Student: The target is the EIIB component of the N,N'-diacetylchitobiose-specific PTS system: MKKILLCCSAGMSTSMLVKKMQQAAESKGIECKIDALSVNAFEEAIQEYDVCLLGPQVRFQLEELRKTADEYGKNIAAISPQAYGMMKGDEVLQQALDLIN

The starting design is a 91-residue minibinder: SIRRLLRRYKKEFLSNLSDELLIEVARAVLRLFRRIERGEEVEEEIVEVEGRTYVIDGEEARELLENEEDFDSLEDLALFRAFYLAEYKNQ

Modelled complex:
């Protein structure tokens, strides 16, 4: 089972994106766990996940958080702003899956 | 009611943009949404506020309206779009 973490500043619009990602995963028959957490929870949470995507709101922290993700062998990237702004759950899901080794 | 809802979305997006800018962009998005719901074909709406120009694309607005049921109201969706335009889309 693939485990995907989304980190953002709040979570309301991100939980709608998680719903869209879960719907896309179900339609493709992909078993995955998708959770949205505050970026402040990243260091405690990242070990439990295979990949992390950052919401555009916290993109400025990407390189700092990458140092921690690298320590656990986990990839991290910022969510595509276009996919985020249009709530394209299938595209964000694919971005996350492409980053899992 | 856009002003009342704004407080909710500013926490989410960590915006340092003025309330008036965000309200004016959101109102333009809301007007575009309403025109589309009435069946009008709109290519774009352009709003200028505080020396900035925002282009609200009609095709993207139409597509985004497909997600209306995921929001509490059309005003919420308009604010979501306004924050995206103001913070992330380059203008």
């Amino acid at each position: 089972m693939k485990k995907i973490l989304l980190c953002c500043s709040a979570g309301m619009s991100t939980s709608m994106l998680v719903k869209k990602m879960q719907q896309a995963a179900e339609s493709k028959g992909i078993e995955c766990k998708i959770d949205a957490l505050s970026v402040n929870a990243f260091e405690e949470a990242i070990q439990e996940y295979d990949v992390c995507l950052l919401g555009p709101q916290v993109r400025f922290q990407l390189e700092e958080l990458r140092k921690t993700a690298d320590e656990y062998g986990k990839n991290i990237a910022a969510i595509s702003p276009q996919a985020y702004g249009m709530m394209k759950g299938d595209e964000v899901l694919q971005q996350a899956l492409d980053l899992i080794n | 009611s856009i002003r009342r809802l704004l407080r909710r979305y500013k926490k989410e997006f960590l915006s340092n943009l003025s309330d008036e800018l965000l309200i004016e962009v959101a109102r333009a998005v809301l007007r575009l949404f309403r025109r589309i719901e009435r069946g009008e074909e709109v290519e774009e709406e352009i709003v200028e506020v505080e020396g900035r120009t925002y282009v609200i694309d009609g095709e993207e607005a139409r597509e985004l309206l497909e997600n209306e049921e995921d929001f509490d109201s059309l005003e919420d969706l308009a604010l979501f779009r306004a924050f995206y335009l103001a913070e992330y889309k380059n203008q």

How does it sit on the target?

Tutor: All structures and outcomes here are computed, not measured. From the binder's first helix, Arg8 rests on target Met12, and Glu12 hydrogen-bonds to target Ser9 and Ser13. From its third helix, Glu60, Glu63 and Leu64 gather around target Met86, while Glu63, Asn67 and Asp70 make polar links to target lysines. Binder Phe71, in a loop, meets target Met16. The fourth helix lays Phe80, Tyr84 and Tyr88 across a target surface that includes Pro56, Gly85 and Met87.

Student: What is the expected effect of the first change, N67A?

Tutor: It is expected to diminish binding. Binder Asn67 hydrogen-bonds to target Lys20, which alanine's methyl group cannot do, and the variant cannot be placed reliably on the target. That polar link may help position the third helix. The starting design remains the baseline.

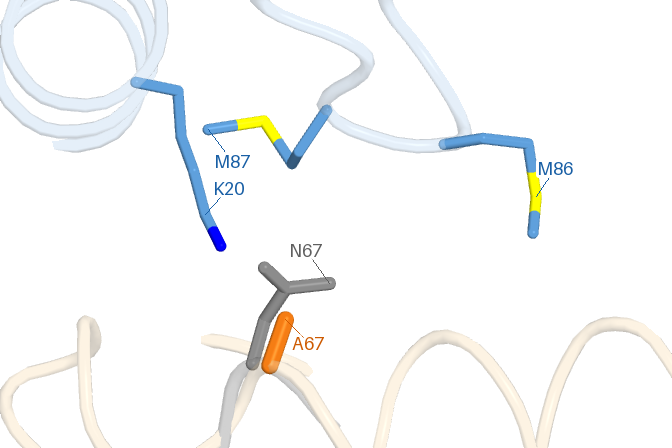
N67A is shown with the old side chain in gray, the new one in orange, and target Lys20, Met86 and Met87 in blue. Only one of the repeated predictions is pictured each time, with dashes for its possible hydrogen bonds; the discussion ignores those that don't recur across predictions.

Student: Does L14G weaken or strengthen the grip?

Tutor: It strengthens the predicted grip and joins the baseline. Neither leucine nor glycine keeps a target contact at this loop position, so contacts don't explain the gain. Glycine allows more backbone shapes, which might ease the turn after the first helix.

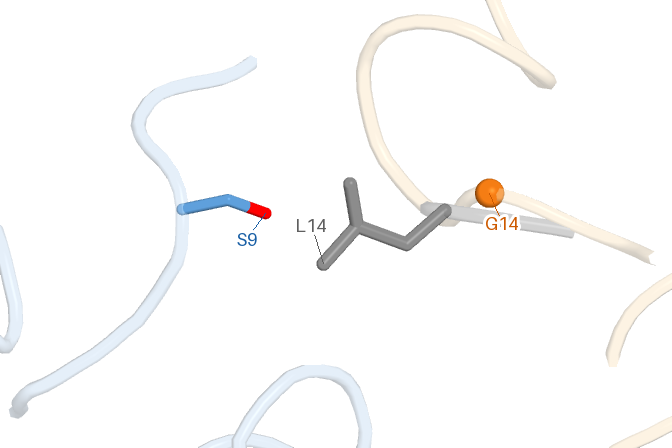
L14G is shown with target Ser9.

Student: What does L64M do to the interaction?

Tutor: It loosens the modelled interaction, so leucine stays. Both side chains lie against target Met86 from the third helix. Methionine is more flexible and finds no new partner here, so it may cost more to hold in place.

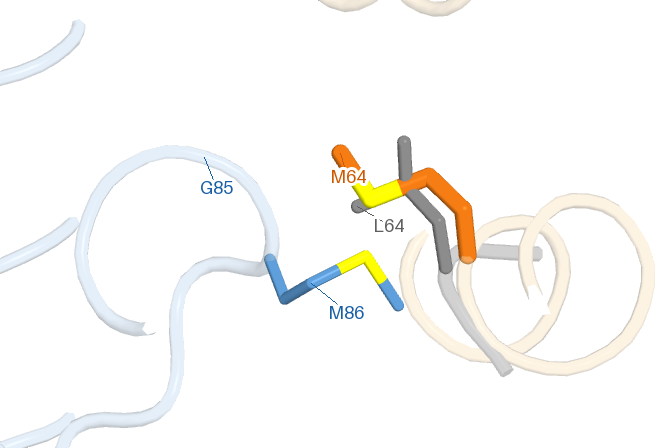
L64M is shown with target Gly85 and Met86.

Student: Is the R81H variant a stronger or weaker binder than the baseline?

Tutor: A stronger one, by prediction, and the change is kept. In the binder's fourth helix, Arg81 grazes target Gly85 and Met86, while histidine grazes only Met86. Meanwhile, binder Tyr88 gains contact with target Pro81 and Tyr84. The shorter, mostly neutral histidine may let this helix settle better.

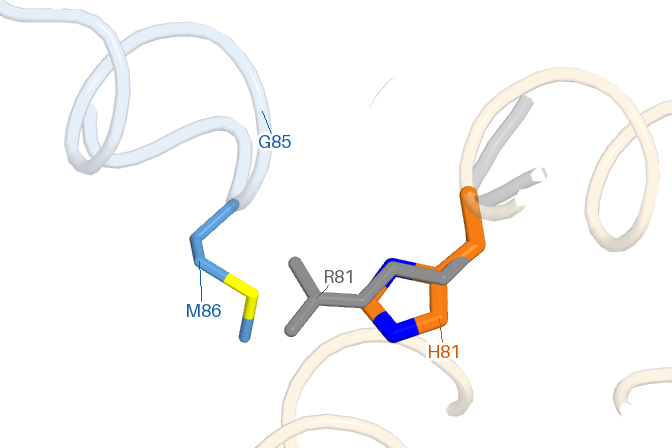
R81H is shown with target Gly85 and Met86.

Student: With L14G and R81H in place, what should I expect from R27K?

Tutor: Diminished binding is expected, so it is dropped. This second-helix position stays positively charged and has no lasting target contact either way. Binder Tyr88 loses target Tyr84, but how the change causes that is unclear.

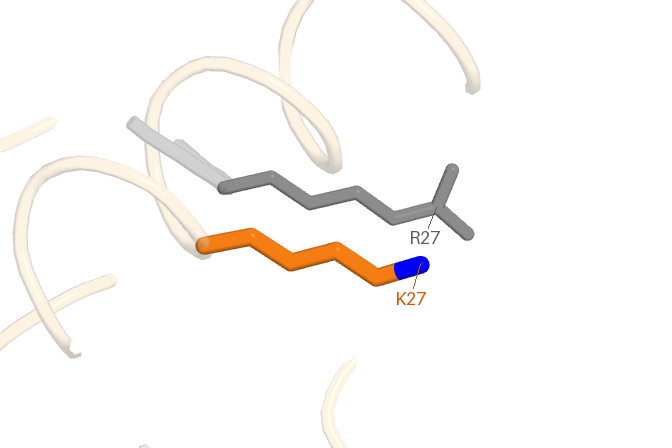
R27K is shown with no target residue near enough to draw.

Student: How does L64M affect the grip on this baseline?

Tutor: It weakens the computed grip and is set aside. Methionine meets target Met86, as leucine does. Binder Tyr84 also picks up that residue, but binder Tyr88 gives up target Pro81 and Tyr84, the contacts that arrive with R81H. That loss may outweigh the gain.

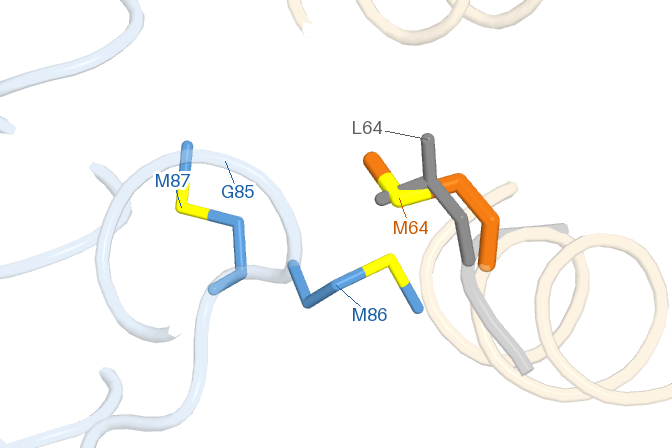
L64M is shown with target Gly85, Met86 and Met87.

Student: What happens to the interaction with F13S?

Tutor: It is predicted to loosen, and the baseline stands. Phe13, in the binder's first helix, leans on target Gln57 and Tyr84, and the small, polar serine holds neither. Binder Glu12 also loses hydrogen bonds to target Ser9 and Ser13. New contacts, including binder Tyr9 and Glu12 with target Met12, apparently don't make up for the missing ring.

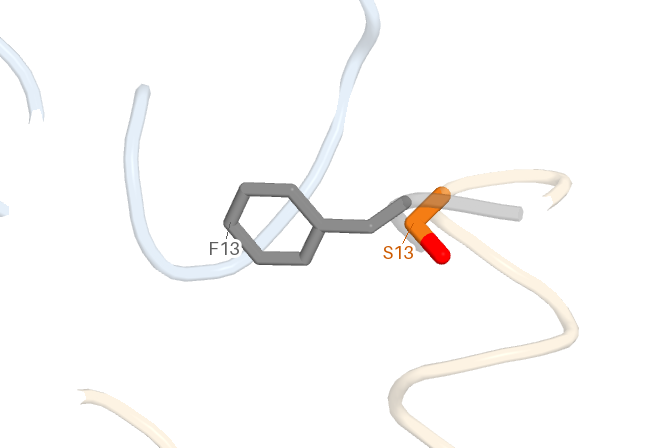
F13S is shown with the old binder laid onto the new pose and no target residue near enough to draw.

Student: Does R8G make a stronger or weaker binder?

Tutor: A weaker one in the predictions, so arginine stays. Binder Arg8 lies against target Met12, and glycine has no side chain to do so. Binder Tyr84 and Tyr88 also lose target Gln82 and Tyr84, respectively. Besides removing contact, glycine may make the first helix less stable.

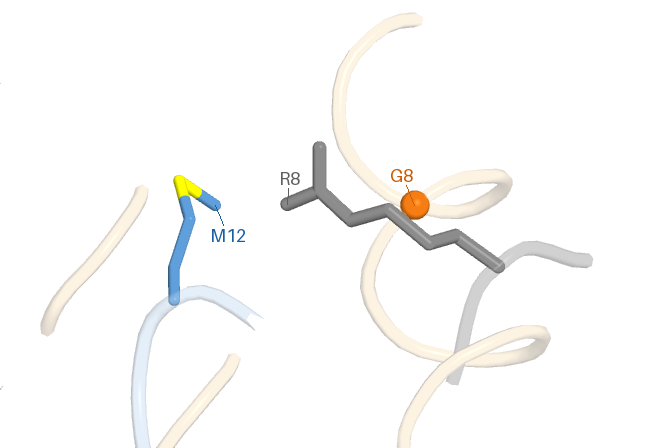
R8G is shown with target Met12.

Student: What is the expected effect of F13S and R27K together?

Tutor: They are expected to diminish binding, and neither is kept. Binder position 13 trades its hold on target Gln57 and Tyr84 for a faint touch on target Ser9, while position 27 stays off the interface. Binder Glu12 again loses hydrogen bonds, although binder Glu60 gains one to target Gln82. Each change also loses alone on this baseline, so both may contribute.

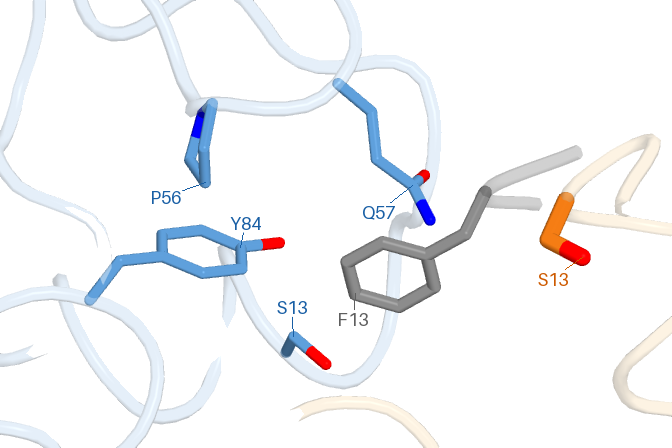
F13S is shown with target Ser13, Pro56, Gln57 and Tyr84.

Student: Does D70W strengthen or weaken the grip?

Tutor: It weakens the modelled grip, so aspartate stays. Asp70, in the binder's third helix, touches target Met16 and forms a salt bridge with target Lys20. Tryptophan spreads over target Met16, Lys19, Lys20 and Gln23, but carries no charge. Beside these lysines, a negative charge seems worth more than broader contact.

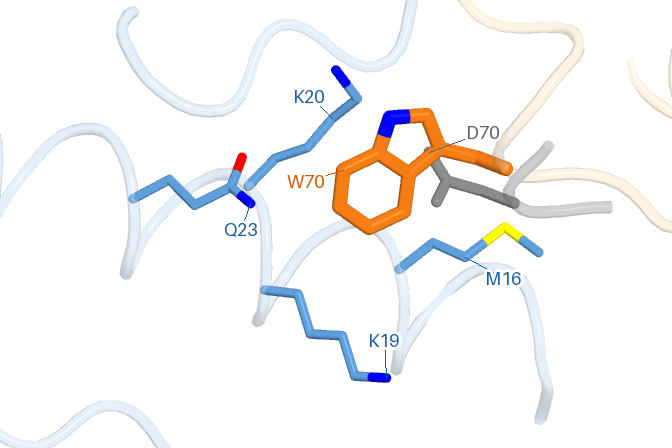
D70W is shown with target Met16, Lys19, Lys20 and Gln23.

Student: Tell me what E68K does to the interaction.

Tutor: Nothing notable; the predicted interaction holds, and the baseline keeps glutamate. Neither residue at this third-helix position engages the target steadily, which probably explains why reversing the charge is tolerated so near binder Asp70.

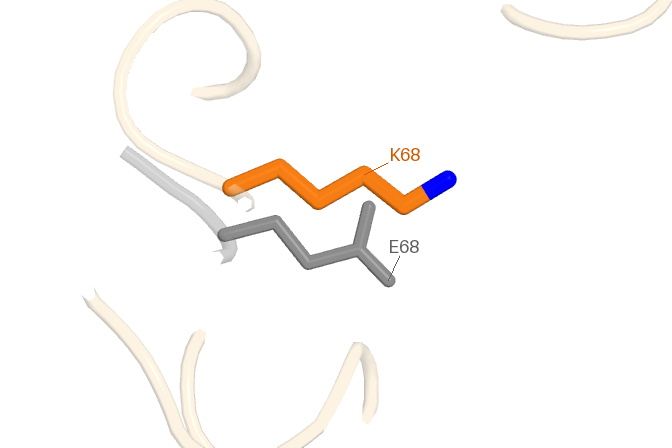
E68K is shown with no target residue near enough to draw.

Student: Which describes Y88R better, a stronger binder or a weaker one?

Tutor: A far weaker one, as computed, and it is dropped. Binder Tyr88 covers target Pro56, Pro81, Tyr84 and Gly85, whereas the arginine variant has no dependable placement. That largely nonpolar patch probably suits an aromatic ring much better than a flexible, charged chain.

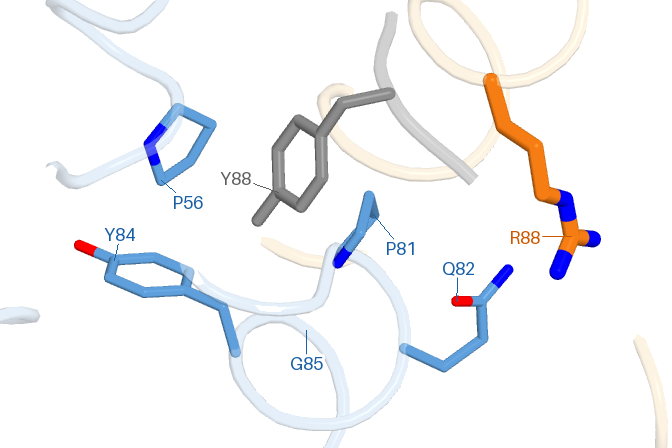
Y88R is shown laid onto the earlier design's pose, with target Pro56, Pro81, Gln82, Tyr84 and Gly85.

Student: What effect should E60T have?

Tutor: It is expected to diminish binding greatly, so glutamate stays. Binder Glu60 rests against target Met86, and with threonine the arrangement of the complex becomes uncertain. Threonine is shorter, uncharged and less suited to a helix, which may matter, but the contact alone doesn't explain so large a loss.

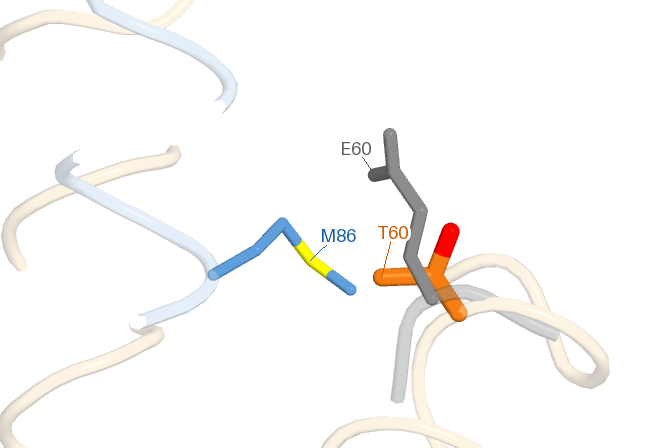
E60T is shown with target Met86.

Student: The next round pairs A26M with L64M. How does the grip respond?

Tutor: It is predicted to strengthen, and both changes enter the baseline. Binder Met64 now reaches target Met87 as well as Met86, and binder Asn67 also meets Met87. In the first helix, Glu12 trades target Ser9 for target Met12, and Phe13 lets go of target Gln57 and Tyr84.

Binder Met26, like the alanine before it, has no regular target contact. Since L64M alone loses on the same baseline, A26M appears to matter, perhaps by altering the binder's internal packing. Without a variant carrying A26M alone, I can't say whether Met64 helps.

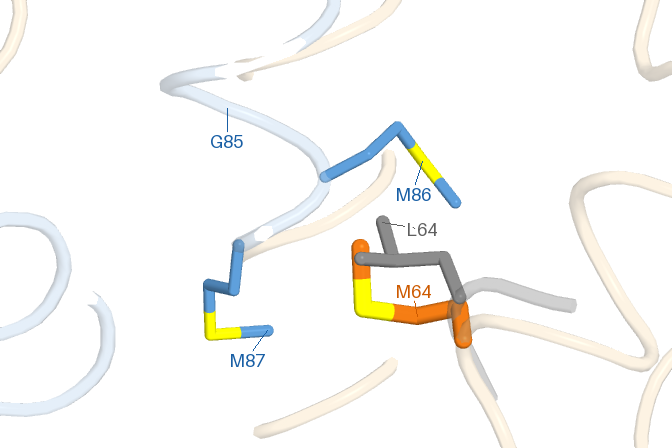
L64M is shown with target Gly85, Met86 and Met87.

Student: What do N67H and F80M together do to the interaction?

Tutor: They loosen the computed interaction, and neither is carried forward. Binder His67 keeps asparagine's links to target Lys20 and Met87 and adds a hydrogen bond to the backbone of target Met86. Binder Phe80 spans target Met12, Ser13 and Met87, but methionine retains only Ser13. Losing the ring is a plausible cause, though this round doesn't separate the changes.

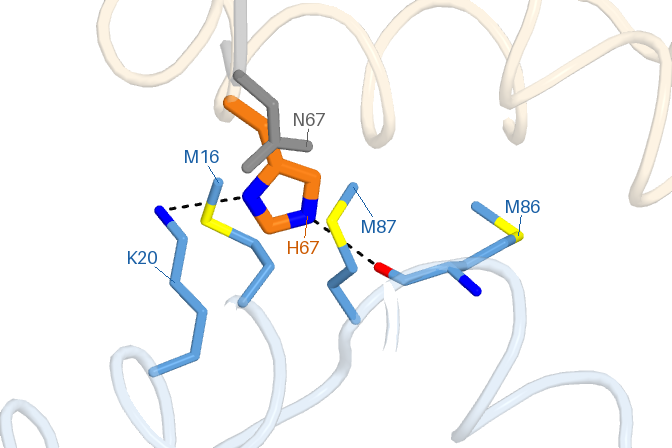
N67H is shown with target Met16, Lys20, Met86 and Met87.

Student: On the present baseline, does F13S give a stronger or weaker binder?

Tutor: A stronger one, by prediction, and it is kept. Binder Phe13 now only skims target Ser13, and the serine replacing it only skims target Gln57. Binder Leu5, Arg8 and Tyr9 close around target Met12, while binder Phe71 and Phe80 release it.

In the earlier rounds, F13S removes a ring that is engaged with the target. Here that engagement is already mostly gone, so shrinking the residue probably costs little and may let the first helix settle.

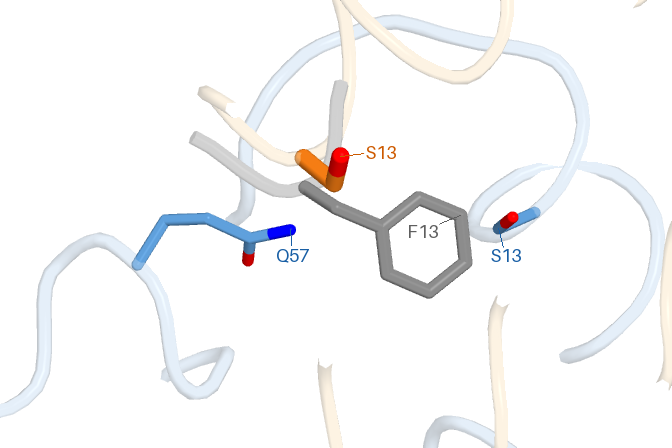
F13S is shown with target Ser13 and Gln57.

Student: What is the expected effect of F71Y?

Tutor: It is expected to diminish binding, so phenylalanine stays. Either ring reaches from the binder's loop to target Met16 and Met87, but the variant loses a hydrogen bond from binder Glu12's backbone to target Gln57. The added hydroxyl may be poorly accommodated beside nonpolar methionines.

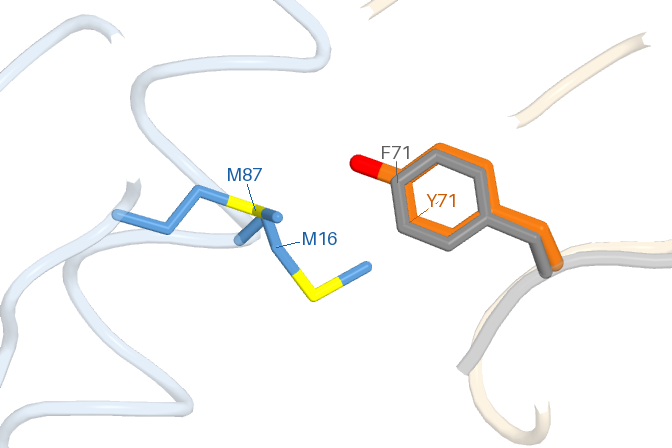
F71Y is shown with target Met16 and Met87.

Student: Which design comes out best overall?

Tutor: The one carrying F13S, L14G, A26M, L64M and R81H. It is predicted to bind far better than the start, with a confidently modelled interface: SIRRLLRRYKKESGSNLSDELLIEVMRAVLRLFRRIERGEEVEEEIVEVEGRTYVIDGEEAREMLENEEDFDSLEDLALFHAFYLAEYKNQ

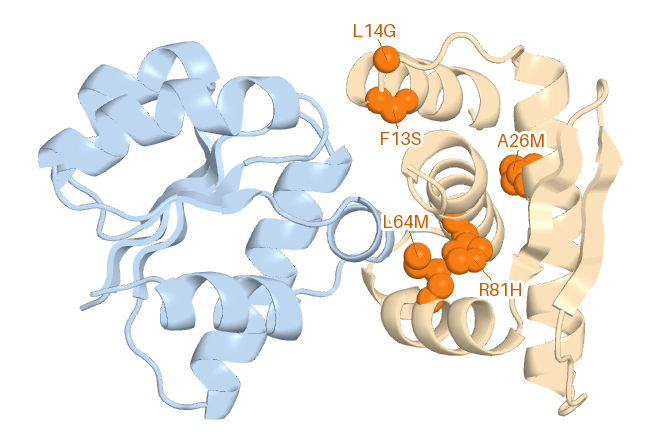
The final complex is shown with the target in pale blue, the binder in pale orange, and side chains that differ from the start as orange spheres.

Student: So what does this target want from a binder?

Tutor: The predictions favor nonpolar cover for its methionines. Binder Leu5, Arg8 and Tyr9 surround target Met12, while binder Met64, Phe71, Phe80 and the compact His81 share target Met16, Met86 and Met87. They also favor aromatic rings along the fourth helix, especially Tyr88 over target Pro56 and Pro81.

Polar partners complete the interface: binder Glu12 hydrogen-bonds around target Met12 and Ser13, binder Asn67 bonds to target Lys20, and binder Asp70 pairs with target Lys19 and Lys20. Glutamate at binder position 60 and glycine in the loop at 14 are favored too, for less clear reasons.

On the binder, the predictions argue most strongly against arginine at 88 and threonine at 60, and also against glycine at 8, lysine at 27, alanine at 67, tryptophan at 70 and tyrosine at 71. Serine at 13 and methionine at 64 appear in improved designs only alongside Met26, so judge them in the context of the whole binder.